Scientist: A tryptophan sits on a strand of the ribosomal silencing factor RsfS from Chloroflexota, in a site that mixes hydrophobic and acidic side chains. What does a nanobody need there?

The target is: MNQSLRDAAQDARLAVDLASEAIASDILLLDISTSSDFADYFVIMSASSVRQINSLSESIDKGLRDSGLTRHHKEGIASSGWVLLDFGDLIIHIFGIEQREHYNLESAWSQATEVIRLQ

The starting nanobody is: QVQLVESGGGPVEAGGSLRLSCAASGRTRRISQMAWFRQAPGKEREFLSVLNFITKTTSIADSVKGRFTMSRDPAKITVYLQMNGLKPEDTAVYYCAARNGLGLYFAEDEDQYDDWGQGTQVTVSS

In silico complex, binder last:
């Protein structure tokens, strides 16, 4: 029942809210569903430290889990500056400031629809 | 669960060119990286190139840099390996591989790949 009735867009907006509450910066929600087979949404955010990357990862994971969405997989290590949380149709990207600029997923996905942008 | 079908191999004279294709079908939703490897007789499988679908970037092995180029059909899960300036030492079975699940960086080790094609033979004559 639950998973078949979930709206991935609502899950993505919850992730944005959780990131904002945890003081992530430069939060971006992209709808990639028309240009990707592997997911529907990216939520991309910046963190100022390795400690904040870990804290964001934990807060978002817990907040989504409390709403009934369990994580499929987690990739990366906070000390590398890029952690990916895979919730299936929703992918969370937590970057250090330098790594956000280096990988520049926004440019790579410039044809995707920008749904939300928060500073 | 994912089927990979390579095509485009065959005999070619030294200095010639070939373009290999690999089409993915089945449960392809989770593919974020696809790669080319090759295995010459009596040798270990060698990484050649990988495309990361998340970053939309490629990596290519030094041994073939400048001669081989990897690309993707923008509309489907099909990748290509363009091979120019072929040499007899390029004779090998060429394999396409796909990585199950999302990875952040280029996966260049064969152990990181879950689905493999049957391979296509490239034979370069002098």
């Amino acid at each position: 029942m639950n998973q078949s009735l979930r709206d991935a867009a609502q899950d993505a907006r919850l992730a944005v809210d959780l990131a904002s509450e945890a003081i992530a910066s430069d939060i971006l929600l992209l709808d990639i569903s028309t240009s990707s087979d592997f997911a529907d949404y990216f939520v991309i955010m910046s963190a100022s430290s390795v400690r904040q990357i870990n804290s964001l990862s934990e807060s978002i994971d817990k907040g989504l889990r409390d709403s009934g969405l369990t994580r499929h997989h987690k990739e990366g290590i906070a000390s590398s500056g890029w952690v990916l949380l895979d919730f299936g149709d929703l992918i969370i990207h937590i970057f250090g400031i330098e790594q956000r600029e280096h990988y520049n997923l926004e440019s790579a996905w410039s044809q995707a629809t920008e749904v939300i942008r928060l500073q | 669960q994912v089927q990979l079908v390579e095509s485009g191999g065959g005999p070619v004279e030294a200095g010639g060119s070939l373009r290999l294709s690999c089409a993915a079908s089945g449960r392809t939703r989770r593919i974020s990286q696809m790669a080319w490897f090759r295995q010459a007789p009596g040798k270990e499988r060698e990484f050649l190139s990988v495309l990361n679908f998340i970053t939309k970037t490629t990596s290519i092995a030094d041994s073939v840099k400048g001669r081989f180029t990897m690309s993707r059909d923008p509309a489907k899960i099909t990748v290509y390996l363009q091979m120019n300036g072929l040499k007899p030492e390029d004779t090998a079975v060429y394999y396409c591989a796909a990585r199950n699940g999302l990875g952040l960086y280029f996966a260049e080790d064969e152990d990181q790949y879950d689905d493999w094609g049957q391979g296509t033979q490239v034979t370069v004559s002098s």

Colleague: The structures, and every judgment of whether binding rises, falls or holds, are computed rather than measured. Each design is built on and compared with the best so far, the reference. Numbering is sequential, not an antibody scheme.

Scientist: What does p.Arg30Ala do in CDR1?

Colleague: It is predicted to diminish binding. Arg30 forms a salt bridge with target Asp86, whereas the short, uncharged alanine finds no lasting partner. Losing that charge pair probably accounts for the drop.

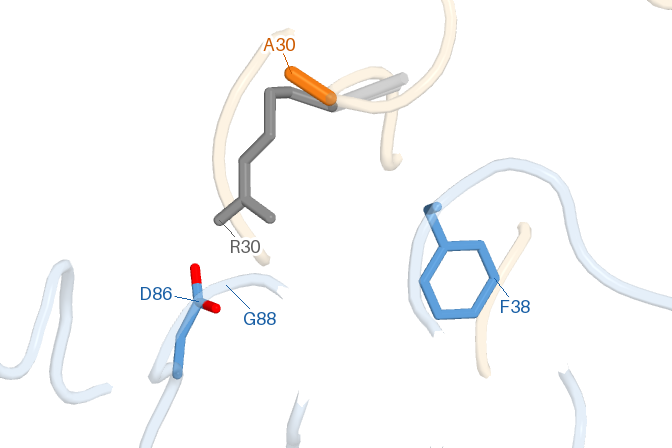
Mutation p.Arg30Ala, with the old side chain gray, the new one orange, and target Phe38, Asp86 and Gly88 blue. Only one of the repeated predictions is pictured each time, with dashes for its possible hydrogen bonds; some don't hold up in repeat predictions, and the text doesn't count them.

Scientist: And p.Arg29Lys in CDR1 with p.Ile54Lys in CDR2?

Colleague: Predicted binding is far weaker. In the reference, Arg29 pairs with target Asp40 and Asp89, and Ile54 rests against target Phe38 and Trp82. Neither lysine can be placed reliably. A charge among those aromatic rings may be costly, but the two effects can't be separated.

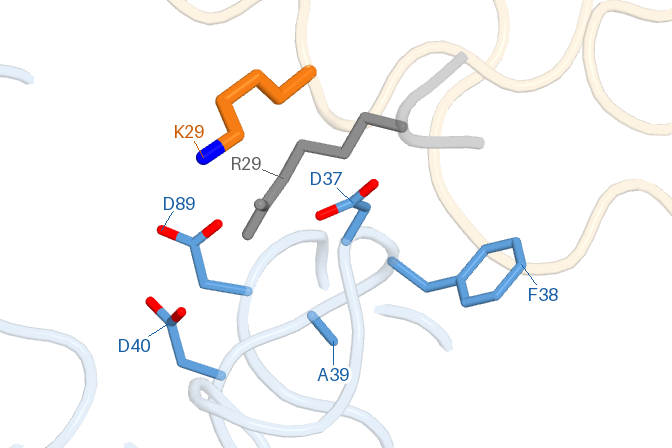
Mutation p.Arg29Lys beside target Phe38, Asp40 and Asp89.

Scientist: How about p.Leu104Phe and p.Tyr105Phe in CDR3?

Colleague: That design underperforms in silico. Phe104 keeps leucine's contacts with target Glu75, Trp82 and Leu84 and adds Gly76. Phe105, lacking a hydroxyl, gives up the hydrogen bond to target Ser80 and leans on Glu75. Binder Leu102 gains a backbone hydrogen bond to target His73, but binder Ile54 leaves Trp82. The losses may outweigh the gains.

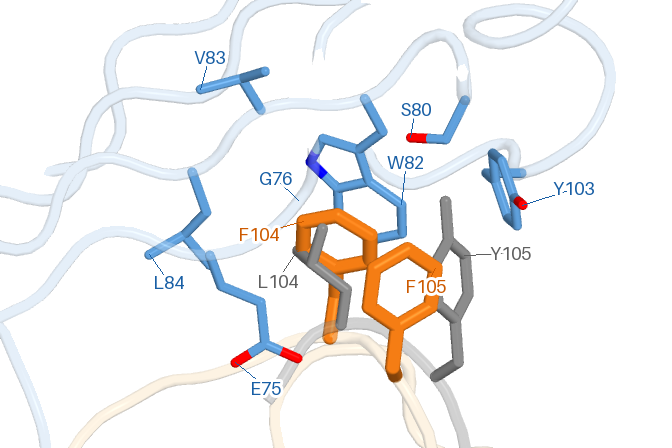
Mutations p.Leu104Phe and p.Tyr105Phe near target Glu75, Ser80, Trp82 and Leu84.

Scientist: What happens with p.Ile54Leu?

Colleague: Predicted affinity is about the same, so the reference stays. Leucine retains the contact with target Trp82 and the backbone hydrogen bond to Trp109, while trading target Phe38 for Phe42 and His93. This hydrophobic patch seems to accept either branching pattern.

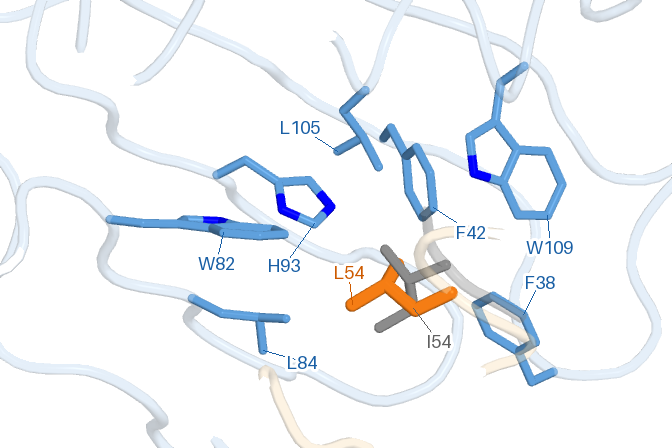
Mutation p.Ile54Leu among target Phe38, Phe42, Trp82, His93 and Trp109.

Scientist: And p.Gly101Ile in CDR3?

Colleague: It is predicted to boost binding, and this design becomes the reference. Glycine has no stable contact, while isoleucine lies against His73 on a target strand, plausibly covering unused surface. Binder Arg29 and Arg30 also gain hydrogen bonds to the target backbone, so part of the benefit may be indirect.

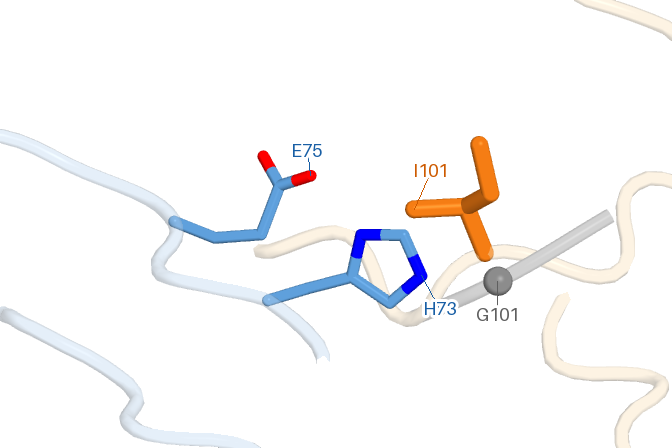
Mutation p.Gly101Ile beside target His73 and Glu75.

Scientist: Next door, what does p.Leu102Phe do?

Colleague: Predicted affinity is lower. Both side chains touch target Phe38, Leu84, Asp86 and Ile91, so the contacts don't explain the difference. Leucine stays.

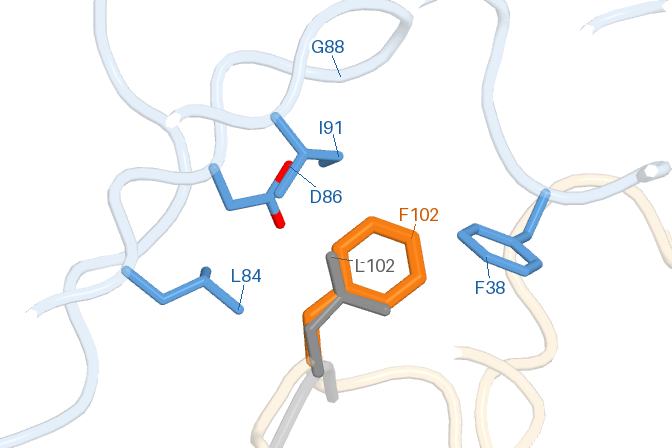
Mutation p.Leu102Phe among target Phe38, Leu84, Asp86 and Ile91.

Scientist: How does p.Arg29Ile fare?

Colleague: Predicted binding is essentially unchanged, and the reference keeps arginine. Isoleucine loses the salt bridges to target Asp40 and Asp89 and only grazes Asp37, while binder Arg30 settles against target Phe38. Those bridges may contribute little overall, as often happens where water competes for charges.

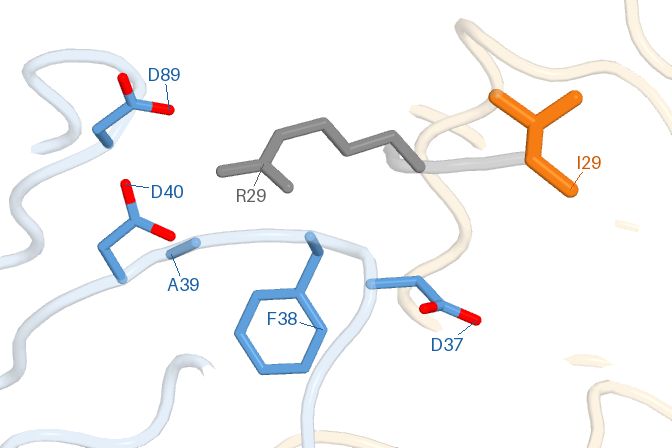
Mutation p.Arg29Ile near target Asp37, Phe38, Asp40 and Asp89.

Scientist: What about p.Lys56Arg in CDR2 with p.Gly103Thr in CDR3?

Colleague: The pair outperforms the reference in silico, and both are carried forward. Arg56 keeps lysine's hydrogen bond to the backbone of target Ala108 and adds one to that of Ser35, as suits a group with several donors. Thr103 hydrogen-bonds to target Glu75, which glycine hardly reaches. Binder Leu104 also shifts onto target Phe95 and Tyr103. Either mutation could be responsible, or both.

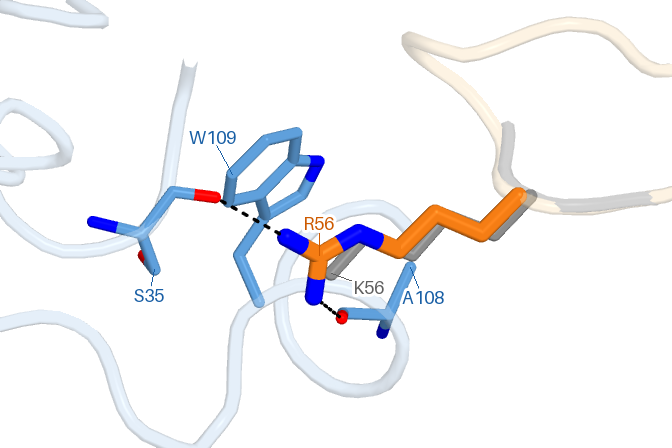
Mutation p.Lys56Arg beside target Ser35, Ala108 and Trp109.

Scientist: And p.Arg29Met together with p.Arg30Asn?

Colleague: Predicted affinity is much lower. Met29 merely brushes target Asp37 and Phe38, and Asn30 has no steady partner. The salt bridges to target Asp40, Asp86 and Asp89 disappear, as does one from framework Arg72 to target Asp37. This acidic region may need some positive charge from CDR1.

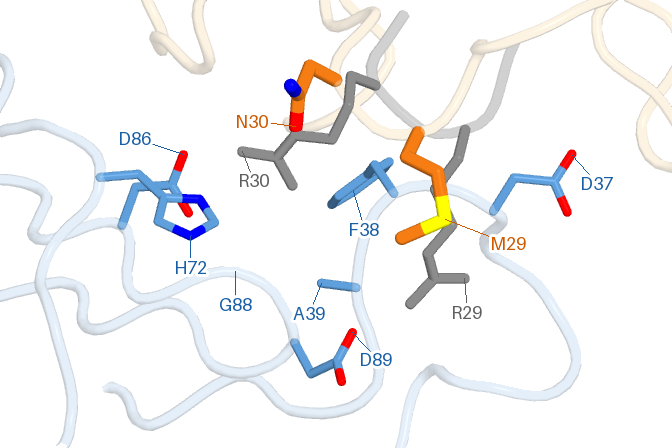
Mutations p.Arg29Met and p.Arg30Asn near target Asp37, Phe38, Asp86 and Asp89.

Scientist: What comes of p.Leu104Ile?

Colleague: It performs about level in silico and isn't adopted. Both isomers nestle against target Trp82, Phe95 and Tyr103, which suggests that similar aliphatic bulk serves these rings comparably.

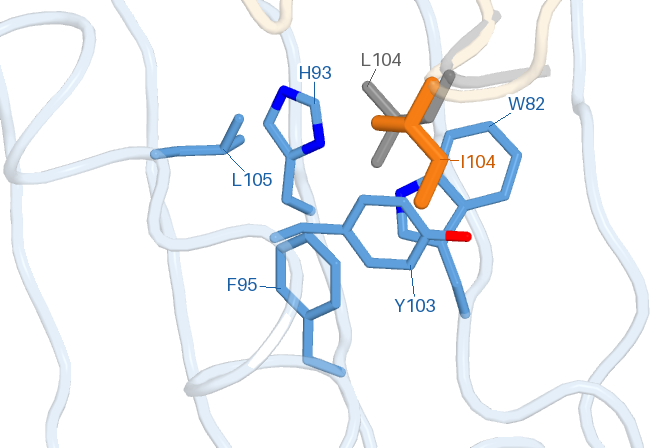
Mutation p.Leu104Ile among target Trp82, Phe95 and Tyr103.

Scientist: How about p.Thr55Val in CDR2 with p.Leu102Phe?

Colleague: There is little change in predicted binding, and the reference stands. Valine, like threonine, only skims target Tyr103, Leu105 and Ala108. Phe102 keeps leucine's partners, while binder Arg30 loses its hydrogen bonds to the target backbone. The contacts don't reveal why phenylalanine is tolerated in this combination.

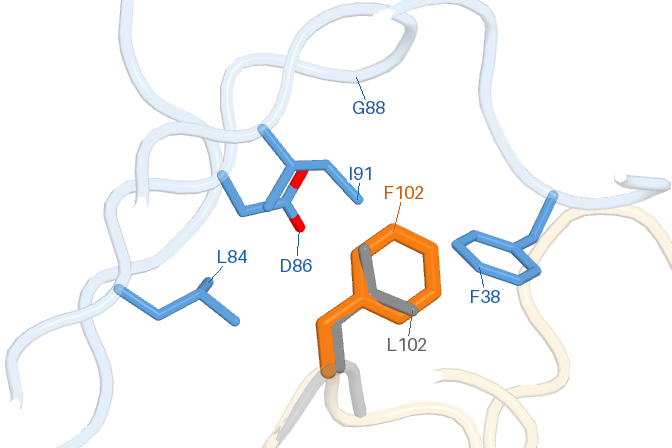
Mutation p.Leu102Phe beside target Phe38, Leu84, Asp86 and Ile91.

Scientist: What do p.Arg30Gly and p.Tyr105Leu do together?

Colleague: Predicted binding is stronger, making this the reference. Gly30 gives up the salt bridge to target Asp86 and hydrogen bonds to the target backbone. Binder Leu105 loses tyrosine's bond to target Ser80 but stays against Trp82. Meanwhile, binder Arg29 gains contact with target Ala39, and binder Leu104 with target Leu84. Perhaps the loops settle better, though neither mutation can be credited alone, especially given the earlier cost of alanine at position 30.

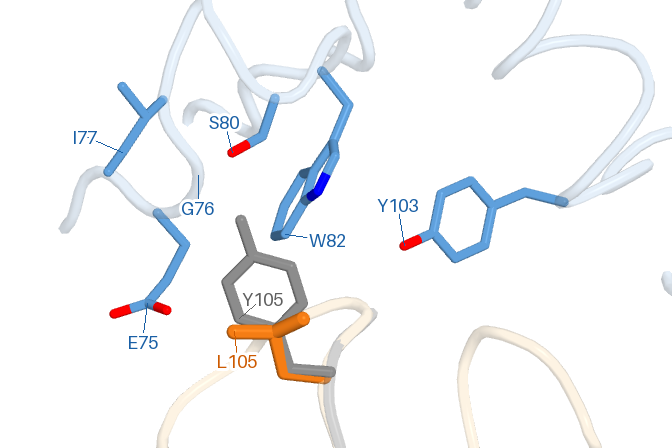
Mutation p.Tyr105Leu near target Gly76, Ser80 and Trp82.

Scientist: And p.Leu102Phe combined with p.Leu104Ile?

Colleague: Together they are predicted to diminish binding. Phe102 picks up target Leu84 while Ile104 loses it, and binder Thr103, between them, loses its hydrogen bond to target Glu75. Reshaping both neighbours may nudge the threonine out of position.

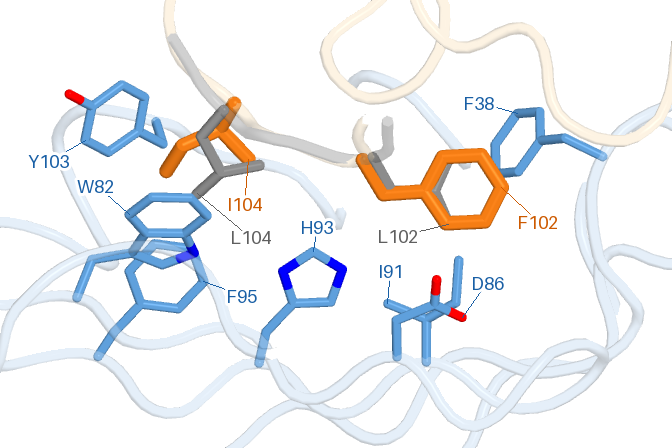
Mutations p.Leu102Phe and p.Leu104Ile among target Phe38, Trp82, Ile91 and Phe95.

Scientist: What about the reversions p.Arg56Lys and p.Thr103Gly?

Colleague: That design underperforms in silico by a wide margin. Lysine still bonds to the target backbone at Ala108 but not at Ser35, and glycine loses the hydrogen bond to target Glu75. Binder Leu104 also leaves target Trp82, and the framework Arg72 salt bridge breaks. This supports the pair's value without separating their roles.

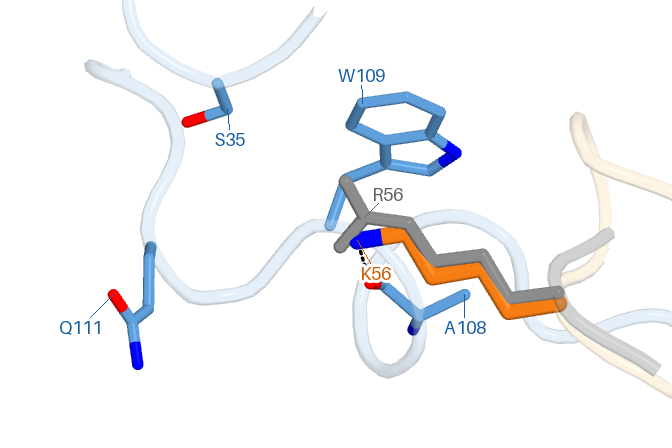
Mutation p.Arg56Lys beside target Ser35, Ala108 and Trp109.

Scientist: How do p.Thr103Arg and p.Leu105Trp fare?

Colleague: Predicted affinity is far lower. Arg103 replaces the hydrogen bond to target Glu75 with a salt bridge, and Trp105 still meets target Trp82. However, binder Ile54, Ile101 and Leu102 lose target Phe42, His73 and Phe38, respectively. The added bulk may disturb more than a charge pair can repay.

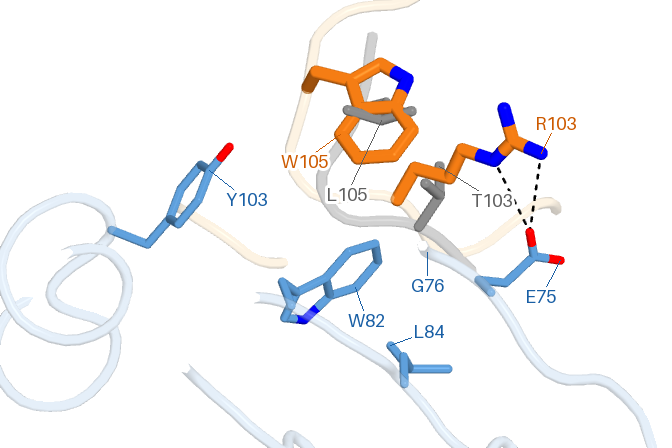
Mutations p.Thr103Arg and p.Leu105Trp near target Glu75, Trp82 and Leu84.

Scientist: Which design is best overall?

Colleague: The one carrying p.Arg30Gly, p.Lys56Arg, p.Gly101Ile, p.Gly103Thr and p.Tyr105Leu. Its predicted binding is far stronger than the starting nanobody's, and its interface is modelled with confidence.

Its sequence is: QVQLVESGGGPVEAGGSLRLSCAASGRTRGISQMAWFRQAPGKEREFLSVLNFITRTTSIADSVKGRFTMSRDPAKITVYLQMNGLKPEDTAVYYCAARNILTLLFAEDEDQYDDWGQGTQVTVSS

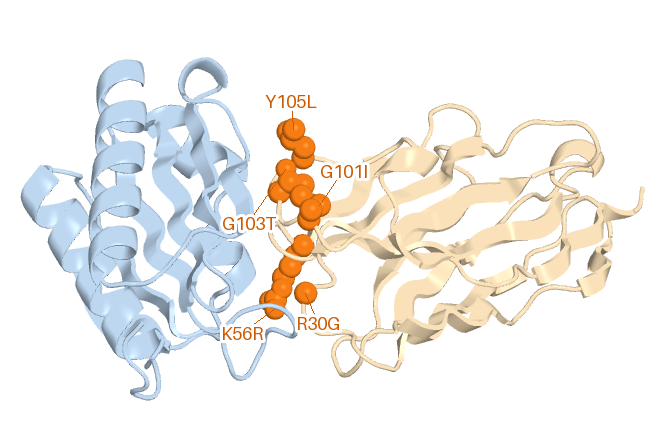
The final complex, with the target pale blue, the binder pale orange and side chains that differ from the start as orange spheres.

Scientist: So what does this target want from a binder?

Colleague: The predictions favor aliphatic CDR3 side chains over the target's strands: Ile101 on target His73, Leu102 on target Ile91 and nearby Phe38, and Leu104 and Leu105 around target Trp82. Binder position 54 suits isoleucine or leucine. They also favor two hydrogen bonders together, Thr103 for target Glu75 and Arg56 for the target backbone at Ser35 and Ala108. Binder Arg29 and Arg72 face the acidic loops, although Arg29 appears replaceable while Arg30 is present. Gly30 is supported only alongside Leu105.

The predictions argue against removing both CDR1 arginines at 29 and 30, placing lysines at 29 and 54 together, or combining bulky residues at 103 and 105. No design with phenylalanine at 102 or 104 improves on its reference in silico.